Recognition of an anti-sigma factor antagonist by a helical minibinder

The target is an anti-sigma factor antagonist from Actinokineospora, possibly a single domain of it: MNDFNHTVSTDPGRVVVTVEGELDMHTSVEFKQVLMDLVADDTDLLVDLSGLTFVDSSGLSAFIAVHKSTLNHERASLLLARVPPFLNRILAVTGLAAVLPIAGAQANS

The starting binder has 70 residues: LEELLRGMDERIERFGGDPLSRQHADLYLILKKRILDPKVSEEDRRFLLALIRETRRPMERIEEEIERNN

Modelled complex:
């Protein structure tokens, strides 16, 4: 029934949200809300994407929306970590790798 | 390609004030910038086109809700 699961854990200085499964029109709604609530609580978020197996445009748009929300919260942040190869390809082709904060990215600004 | 982009631009002009529509519009605008870049490979352009088409469905559903409530 659930094609998507997440687990929240606390590391020193941040909250880690670990995800599994598929982000689509249905699952991204709940996922977005989980992250938005943490942003509203001025949280430094690390999202571990290693278990993600699928994402569509709705899932991609949700990442953008959460990122935008952190720009309105001085003490909140988003970092995407352990991005699987299929998603790295999508982020590169779409240009989202330059928009979304990805851990380990070679961002020489 | 021109017909698709023109249609998407018009829907954003009409519905882009709605927060849910804006969420999908923000993705579309990023994709539009990429697909119009002449240096993008033909393989990547095909992928971007498919993804732009994919954004249309959720936007249409949101727009129908807006029109029903207006």
């Amino acid at each position: 029934m659930n094609d998507f699961n997440h687990t929240v854990s606390t590391d020193p200085g941040r909250v880690v949200v670990t995800v599994e499964g598929e982000l689509d029109m249905h699952t991204s709604v709940e996922f977005k809300q989980v992250l938005m609530d943490l942003v509203a609580d001025d949280t430094d978020l690390l999202v571990d994407l290693s278990g993600l197996t699928f994402v569509d445009s709705s899932g991609l748009s949700a990442f953008i929306a959460v990122h935008k929300s952190t720009l309105n919260h001085e003490r909140a942040s988003l970092l995407l970590a352990r991005v699987p190869p299929f998603l790295n390809r999508i982020l590169a082709v779409t240009g989202l790798a330059a928009v979304l904060p990805i851990a380990g990215a070679q961002a020489n600004s | 390609l021109e017909e698709l982009l023109r249609g998407m631009d018009e829907r954003i002009e009409r519905f882009g004030g709605d927060p849910l529509s804006r969420q999908h519009a923000d993705l579309y605008l990023i994709l539009k910038k990429r697909i119009l870049d002449p240096k993008v490979s033909e393989e990547d352009r095909r992928f971007l086109l498919a993804l732009i088409r994919e954004t249309r469905r959720p936007m249409e559903r949101i727009e129908e809700e807006i029109e029903r409530n207006n």

The site is largely helical. One stretch of the target presents the serines S57, S58 and S61 beside the nonpolar L60 and I64, while another presents I90, V93, T94 and L96. Around them lie M25, D56 and the lysines K32 and K68. The binder meets this surface with its second helix, from Q23 to R34, and its third, from E43 to R61.

The structures and binding outcomes described here are all computed predictions, not measurements. Each trial makes a change to the baseline, the best design so far, and is judged against it.

1. The H24F variant's engagement with the target likely remains steady. In the binder's second helix, H24 rests against target S58. Phenylalanine keeps that contact and also reaches target S61, to no evident advantage. The polar nitrogens of histidine therefore seem dispensable, and the starting design remains the baseline.

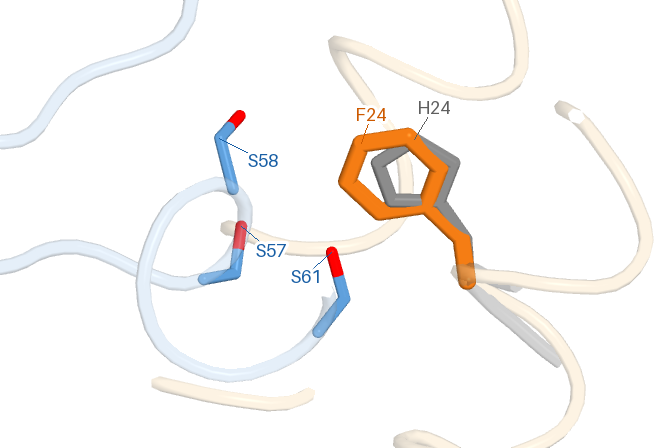
H24F beside target S57, S58 and S61, with the old side chain in gray, the new one in orange and target residues in blue. Each close-up shows one of several predicted models, with close polar atoms joined by dashes; the text follows the consensus of the predictions, so the two can differ.

2. There is reason to expect that E54K makes binding to the target weaker. In the third helix, E54 lies near target D56, a pairing of like charges that lysine might seem to remedy. But glutamate also packs against target D56 and S57 and hydrogen bonds to the S57 backbone. Lysine forms no salt bridge and retains only a bond from its own backbone to S57. Glutamate's fit apparently outweighs the repulsion, and E54 stays.

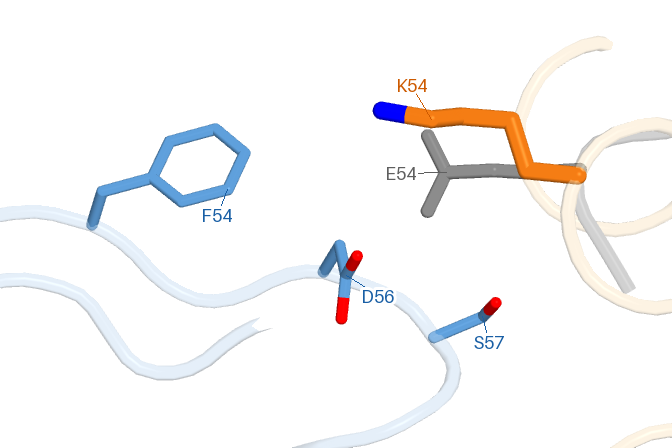
E54K with target F54, D56 and S57.

3. With L48V, binding to the target holds steady, per model. L48, in the third helix, lies against target V93 and T94, whereas the shorter valine reaches only V93. Elsewhere, binder L27 gains contact with target L96 and binder E54 stops packing against target D56. A smaller nonpolar side chain seems adequate, but the change is not kept.

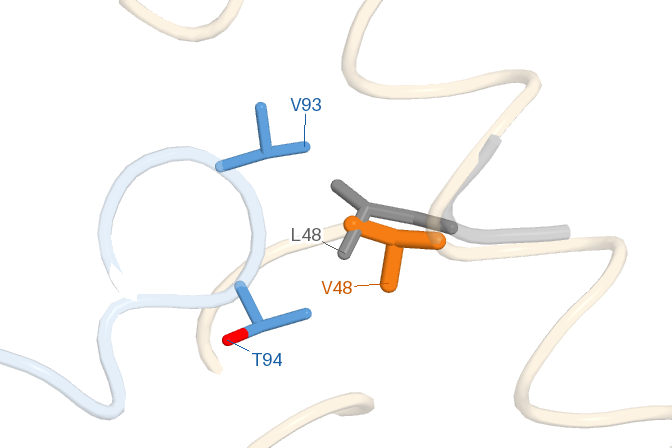
L48V with target V93 and T94.

4. The H24D variant's engagement with the target likely fades. Aspartate trades histidine's contact with target S58 for a hydrogen bond to target S61, while the neighboring binder residue Q23 loses its own bond to that serine. A charged group here may disturb an existing polar arrangement more than it adds to it. H24 stays.

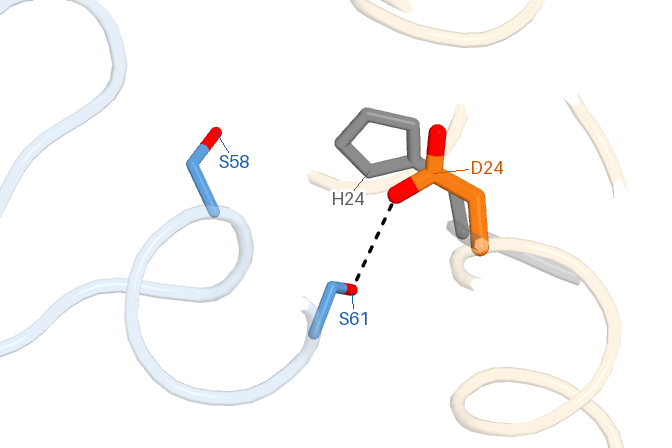
H24D with target S58 and S61.

5. There is reason to expect that L51K makes binding neither stronger nor weaker. L51, in the third helix, packs against target S57 and L60. Lysine gives up both and only grazes target V55 and D56, while binder L27 gains contact with target L96. The leucine's packing appears to be expendable or compensated nearby. The baseline is unchanged.

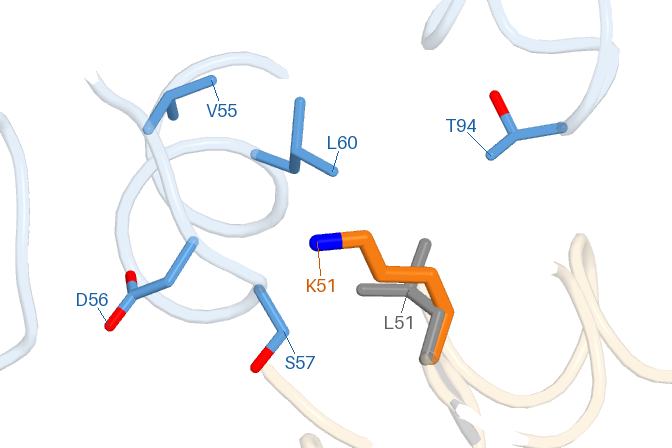
L51K with target V55, D56, S57, L60 and T94.

6. With P58N, binding to the target rises, per model. The binder's P58 sits in the third helix and scarcely reaches target S57 and S58. Asparagine hydrogen bonds to both serines, although binder E54 loses its packing against target D56. It also restores the backbone NH that proline lacks, so the gain may owe as much to a more regular helix as to the new bonds. P58N enters the baseline.

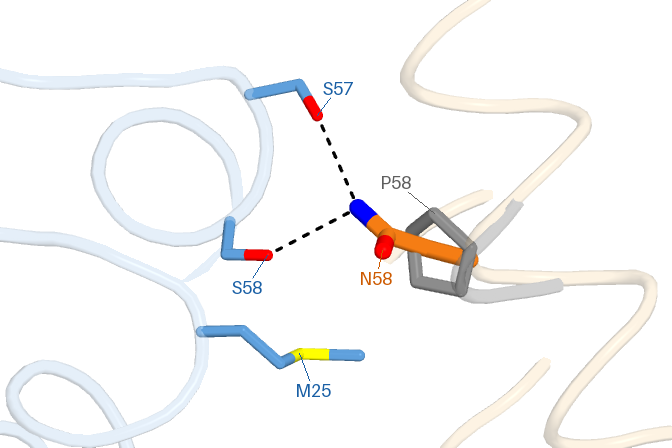
P58N with target M25, S57 and S58.

7. The A50M variant's engagement with the target likely remains steady. Although position 50 belongs to the third helix, neither alanine nor the longer methionine makes lasting contact with the target. The extra nonpolar surface presumably finds no partner there, and A50 stays.

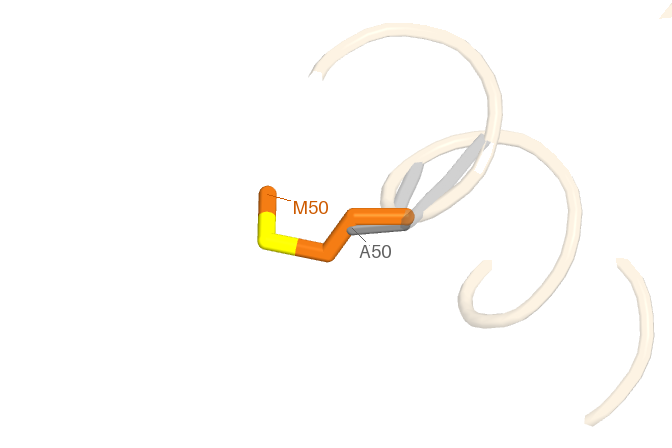
A50M, with no target residue near enough to be drawn.

8. There is reason to expect that L51I leaves binding much as it is. In this baseline L51 packs against target L60, while the β-branched isoleucine only brushes target S57, L60 and T94. Binder E54 regains contact with target D56, and binder I62 meets target M25. A looser fit at position 51 again seems to cost little, but the change is not adopted.

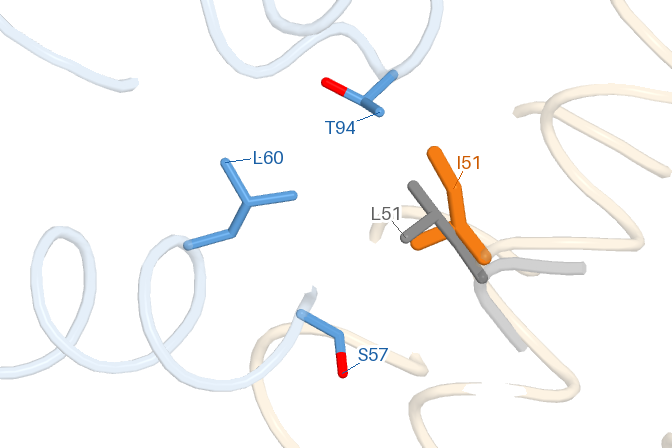
L51I with target S57, L60 and T94.

9. With N58E, binding to the target holds steady, per model. Glutamate gives up asparagine's hydrogen bonds to target S57 and S58 and lies against target M25 instead. Those bonds thus appear replaceable, which suggests that removing proline was an important part of the earlier gain. N58 stays.

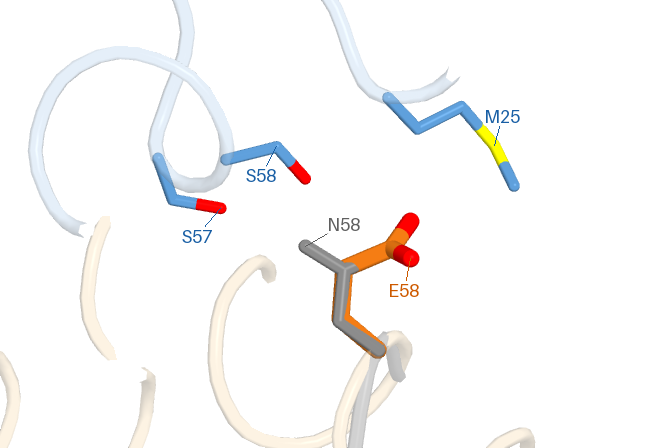
N58E with target M25, S57 and S58.

10. The L51K variant's engagement, now examined with N58 present, likely remains steady. Lysine abandons leucine's contact with target L60 and makes only glancing contact with target V55 and D56. Binder L27 picks up target L96, and binder E54 packs against target D56. Tolerance of lysine thus extends to both backgrounds, and the baseline keeps L51.

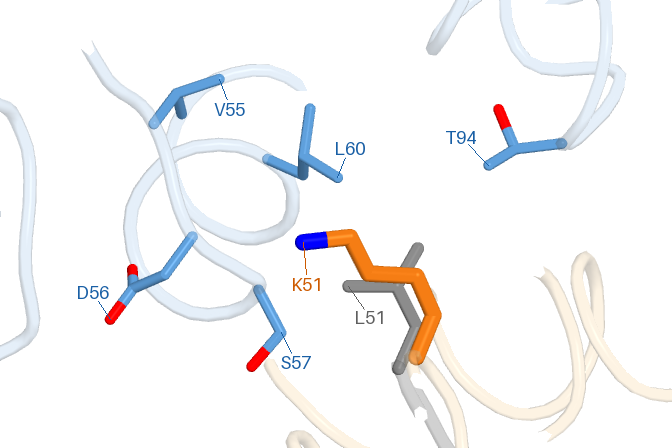
L51K in the N58 background, with target V55, D56, S57, L60 and T94.

11. There is reason to expect that F47L makes binding neither stronger nor weaker. Both side chains pack from the third helix against target I90 and V93, so this greasy patch seems not to need an aromatic ring. The backbone of binder T55 gains a hydrogen bond to target S57, while binder R34 and E54 lose their packing against target G95 and S57, respectively. F47 stays.

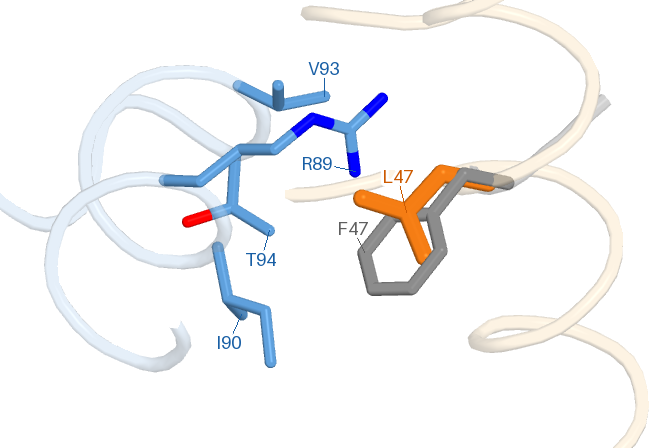
F47L with target R89, I90, V93 and T94.

12. With N58L, binding to the target holds steady, per model. Leucine cannot reproduce asparagine's hydrogen bonds to target S57 and S58, and packs against target M25 and S58 instead. Amide, acidic and nonpolar side chains now perform alike here, plausibly because all allow a normal helical backbone. The baseline keeps N58.

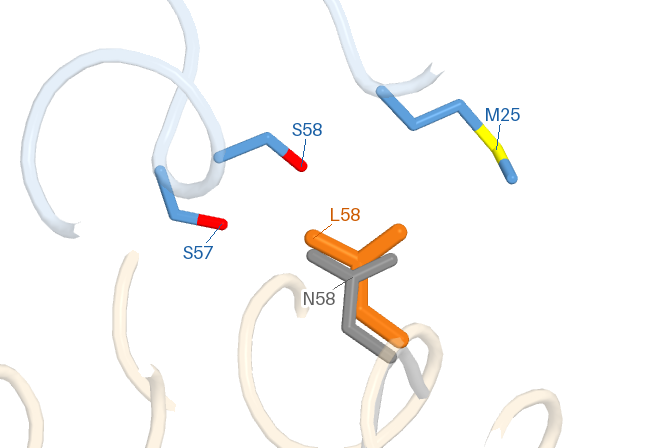
N58L with target M25, S57 and S58.

13. The L27Q variant's engagement with the target likely fades. From the second helix, L27 nestles among target S57, L60, S61 and I64. Glutamine touches the same residues and adds hydrogen bonds to the target backbone at S57 and S61. These probably fail to repay the cost of stripping water from an amide and placing it beside L60 and I64. L27 stays.

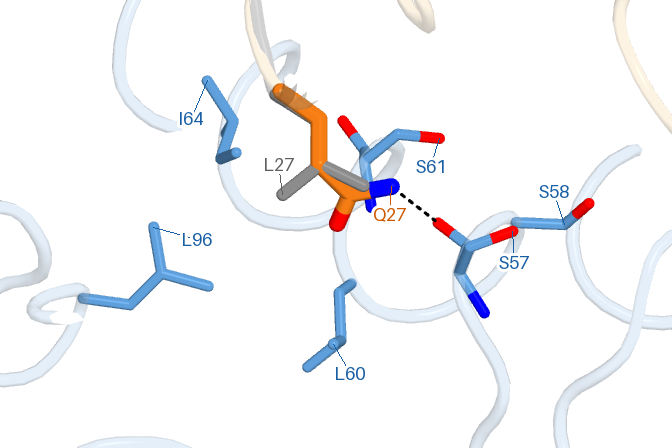
L27Q with target S57, S58, L60, S61, I64 and L96.

14. There is reason to expect that R61I has little effect on binding. Arginine and isoleucine both pack from the third helix against target M25, and with isoleucine binder E54 also contacts target D56. The methionine probably needs only some hydrocarbon to lean on, which either side chain supplies. The change is not kept.

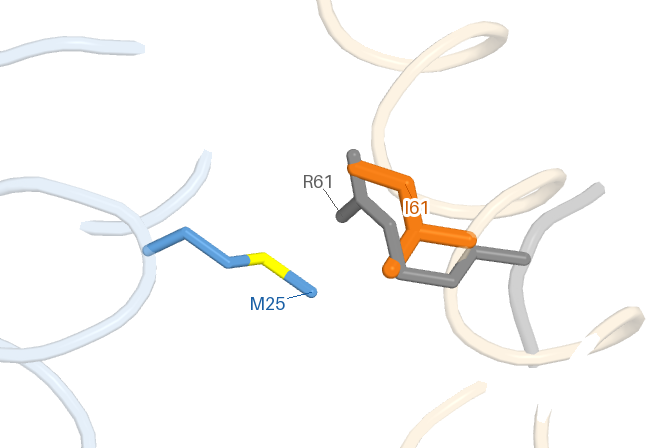
R61I with target M25.

15. With S21Y, binding to the target rises, per model. Position 21 lies in the second helix, and neither serine nor tyrosine has a persistent contact with the target, so the contacts do not explain the gain. An indirect effect on the binder's own fold is conceivable. S21Y joins P58N in the baseline.

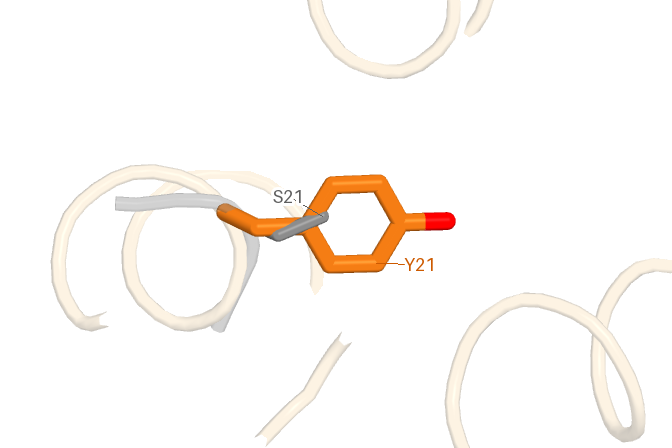
S21Y, with no target residue near enough to be drawn.

16. The H24R variant's engagement with the target likely fades. Arginine preserves histidine's contact with target S58, but binder Q23 loses its hydrogen bond to target S61, as it does with H24D. Since opposite charges share this effect and phenylalanine does not, an uncharged ring may best preserve the local arrangement. H24 stays.

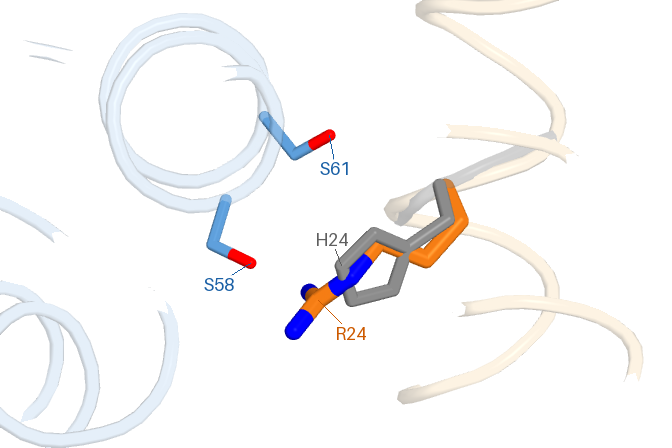
H24R with target S58 and S61.

17. There is reason to expect that L48Y makes binding far weaker. Leucine fits against target V93 and T94, but with tyrosine no reliable bound arrangement emerges, so its contacts cannot be described. Given that valine is tolerated, the likeliest inference is that the space is too tight for a large ring with a polar tip. L48 stays.

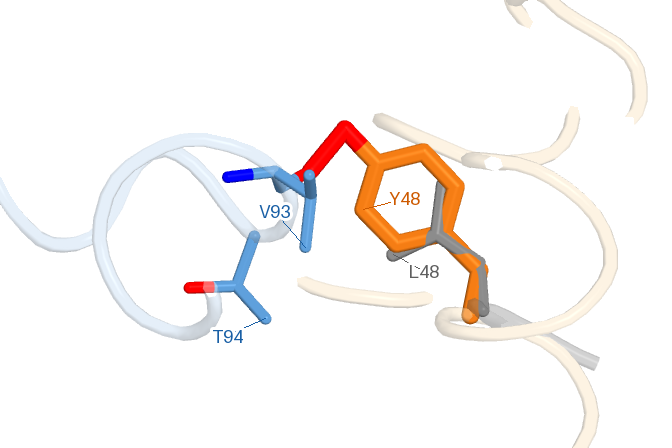
L48Y with target V93 and T94.

18. With L27P, binding to the target drops sharply, per model. Of leucine's contacts with target S57, L60, S61 and I64, proline keeps only S61. The loss spreads: binder Q23 stops packing against target S61, and binder L51 leaves target S57 and L60. Proline probably both vacates a nonpolar niche and distorts the second helix. The change is dropped.

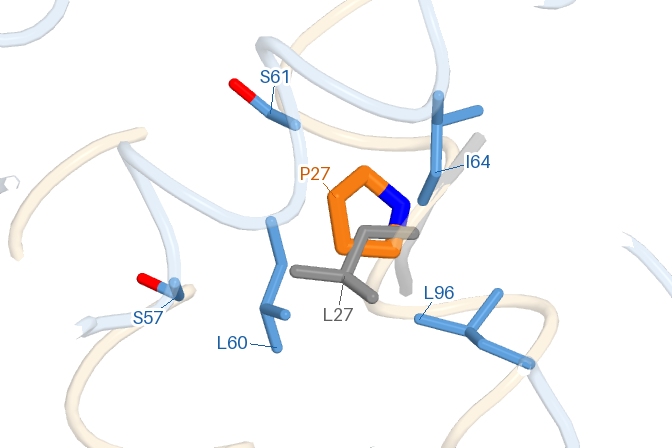
L27P with target S57, L60, S61, I64 and L96.

19. The Q23D variant's engagement with the target likely fades. In the second helix, Q23 hydrogen bonds to target K32 and S61 and packs against these and A65. The shorter aspartate has only a salt bridge to K32. Binder I30 and N58 gain contacts with target I64 and M25, respectively, but binder L51 loses its packing on target S57 and binder E54 loses a hydrogen bond to it. The ion pair seems a poor substitute for glutamine's reach, and Q23 stays.

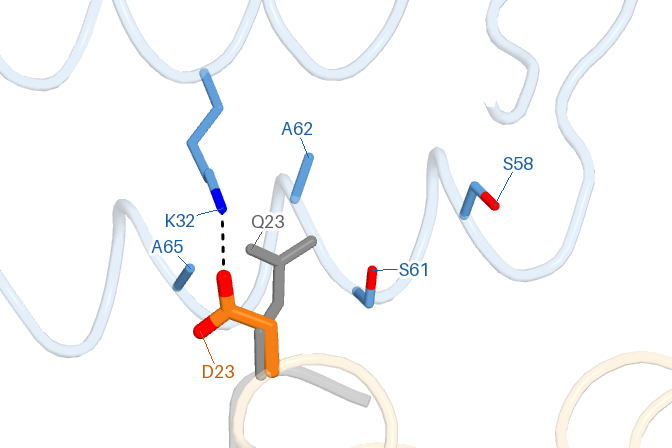
Q23D with target K32, S58, S61, A62 and A65.

The best design overall is S21Y+P58N, which has a confidently modelled interface and is predicted to bind far better than the starting design: LEELLRGMDERIERFGGDPLYRQHADLYLILKKRILDPKVSEEDRRFLLALIRETRRNMERIEEEIERNN

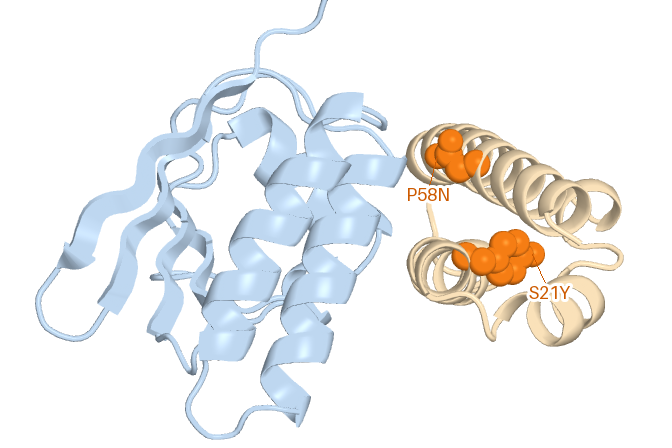
The final complex, with the target in pale blue, the binder in pale orange and the side chains changed from the start as orange spheres.

For this target, the predictions favor a nonpolar center with well-fitted polar groups around it. Binder position 27 calls for leucine against target L60 and I64, position 48 for a modest aliphatic side chain against target V93, and position 47 for phenylalanine or leucine against target I90 and V93. Among the polar contacts, they favor binder Q23 spanning target K32 and S61, and binder E54 bonded to target S57 despite the nearby D56. Binder D26 pairs with target K68, and binder I30, L31 and R34 cover the target from V93 to L96, though these positions are untested.

In the binder, the predictions also favor an uncharged ring at 24 and, for reasons unresolved, tyrosine at 21. Asparagine, glutamate and leucine serve alike at 58, and positions 50, 51 and 61 tolerate the changes tried. The features to avoid are proline at 27 or 58, a polar group at 27, tyrosine's bulk at 48, a charge at 24, and charge pairing at 23 or 54 that sacrifices an existing fit.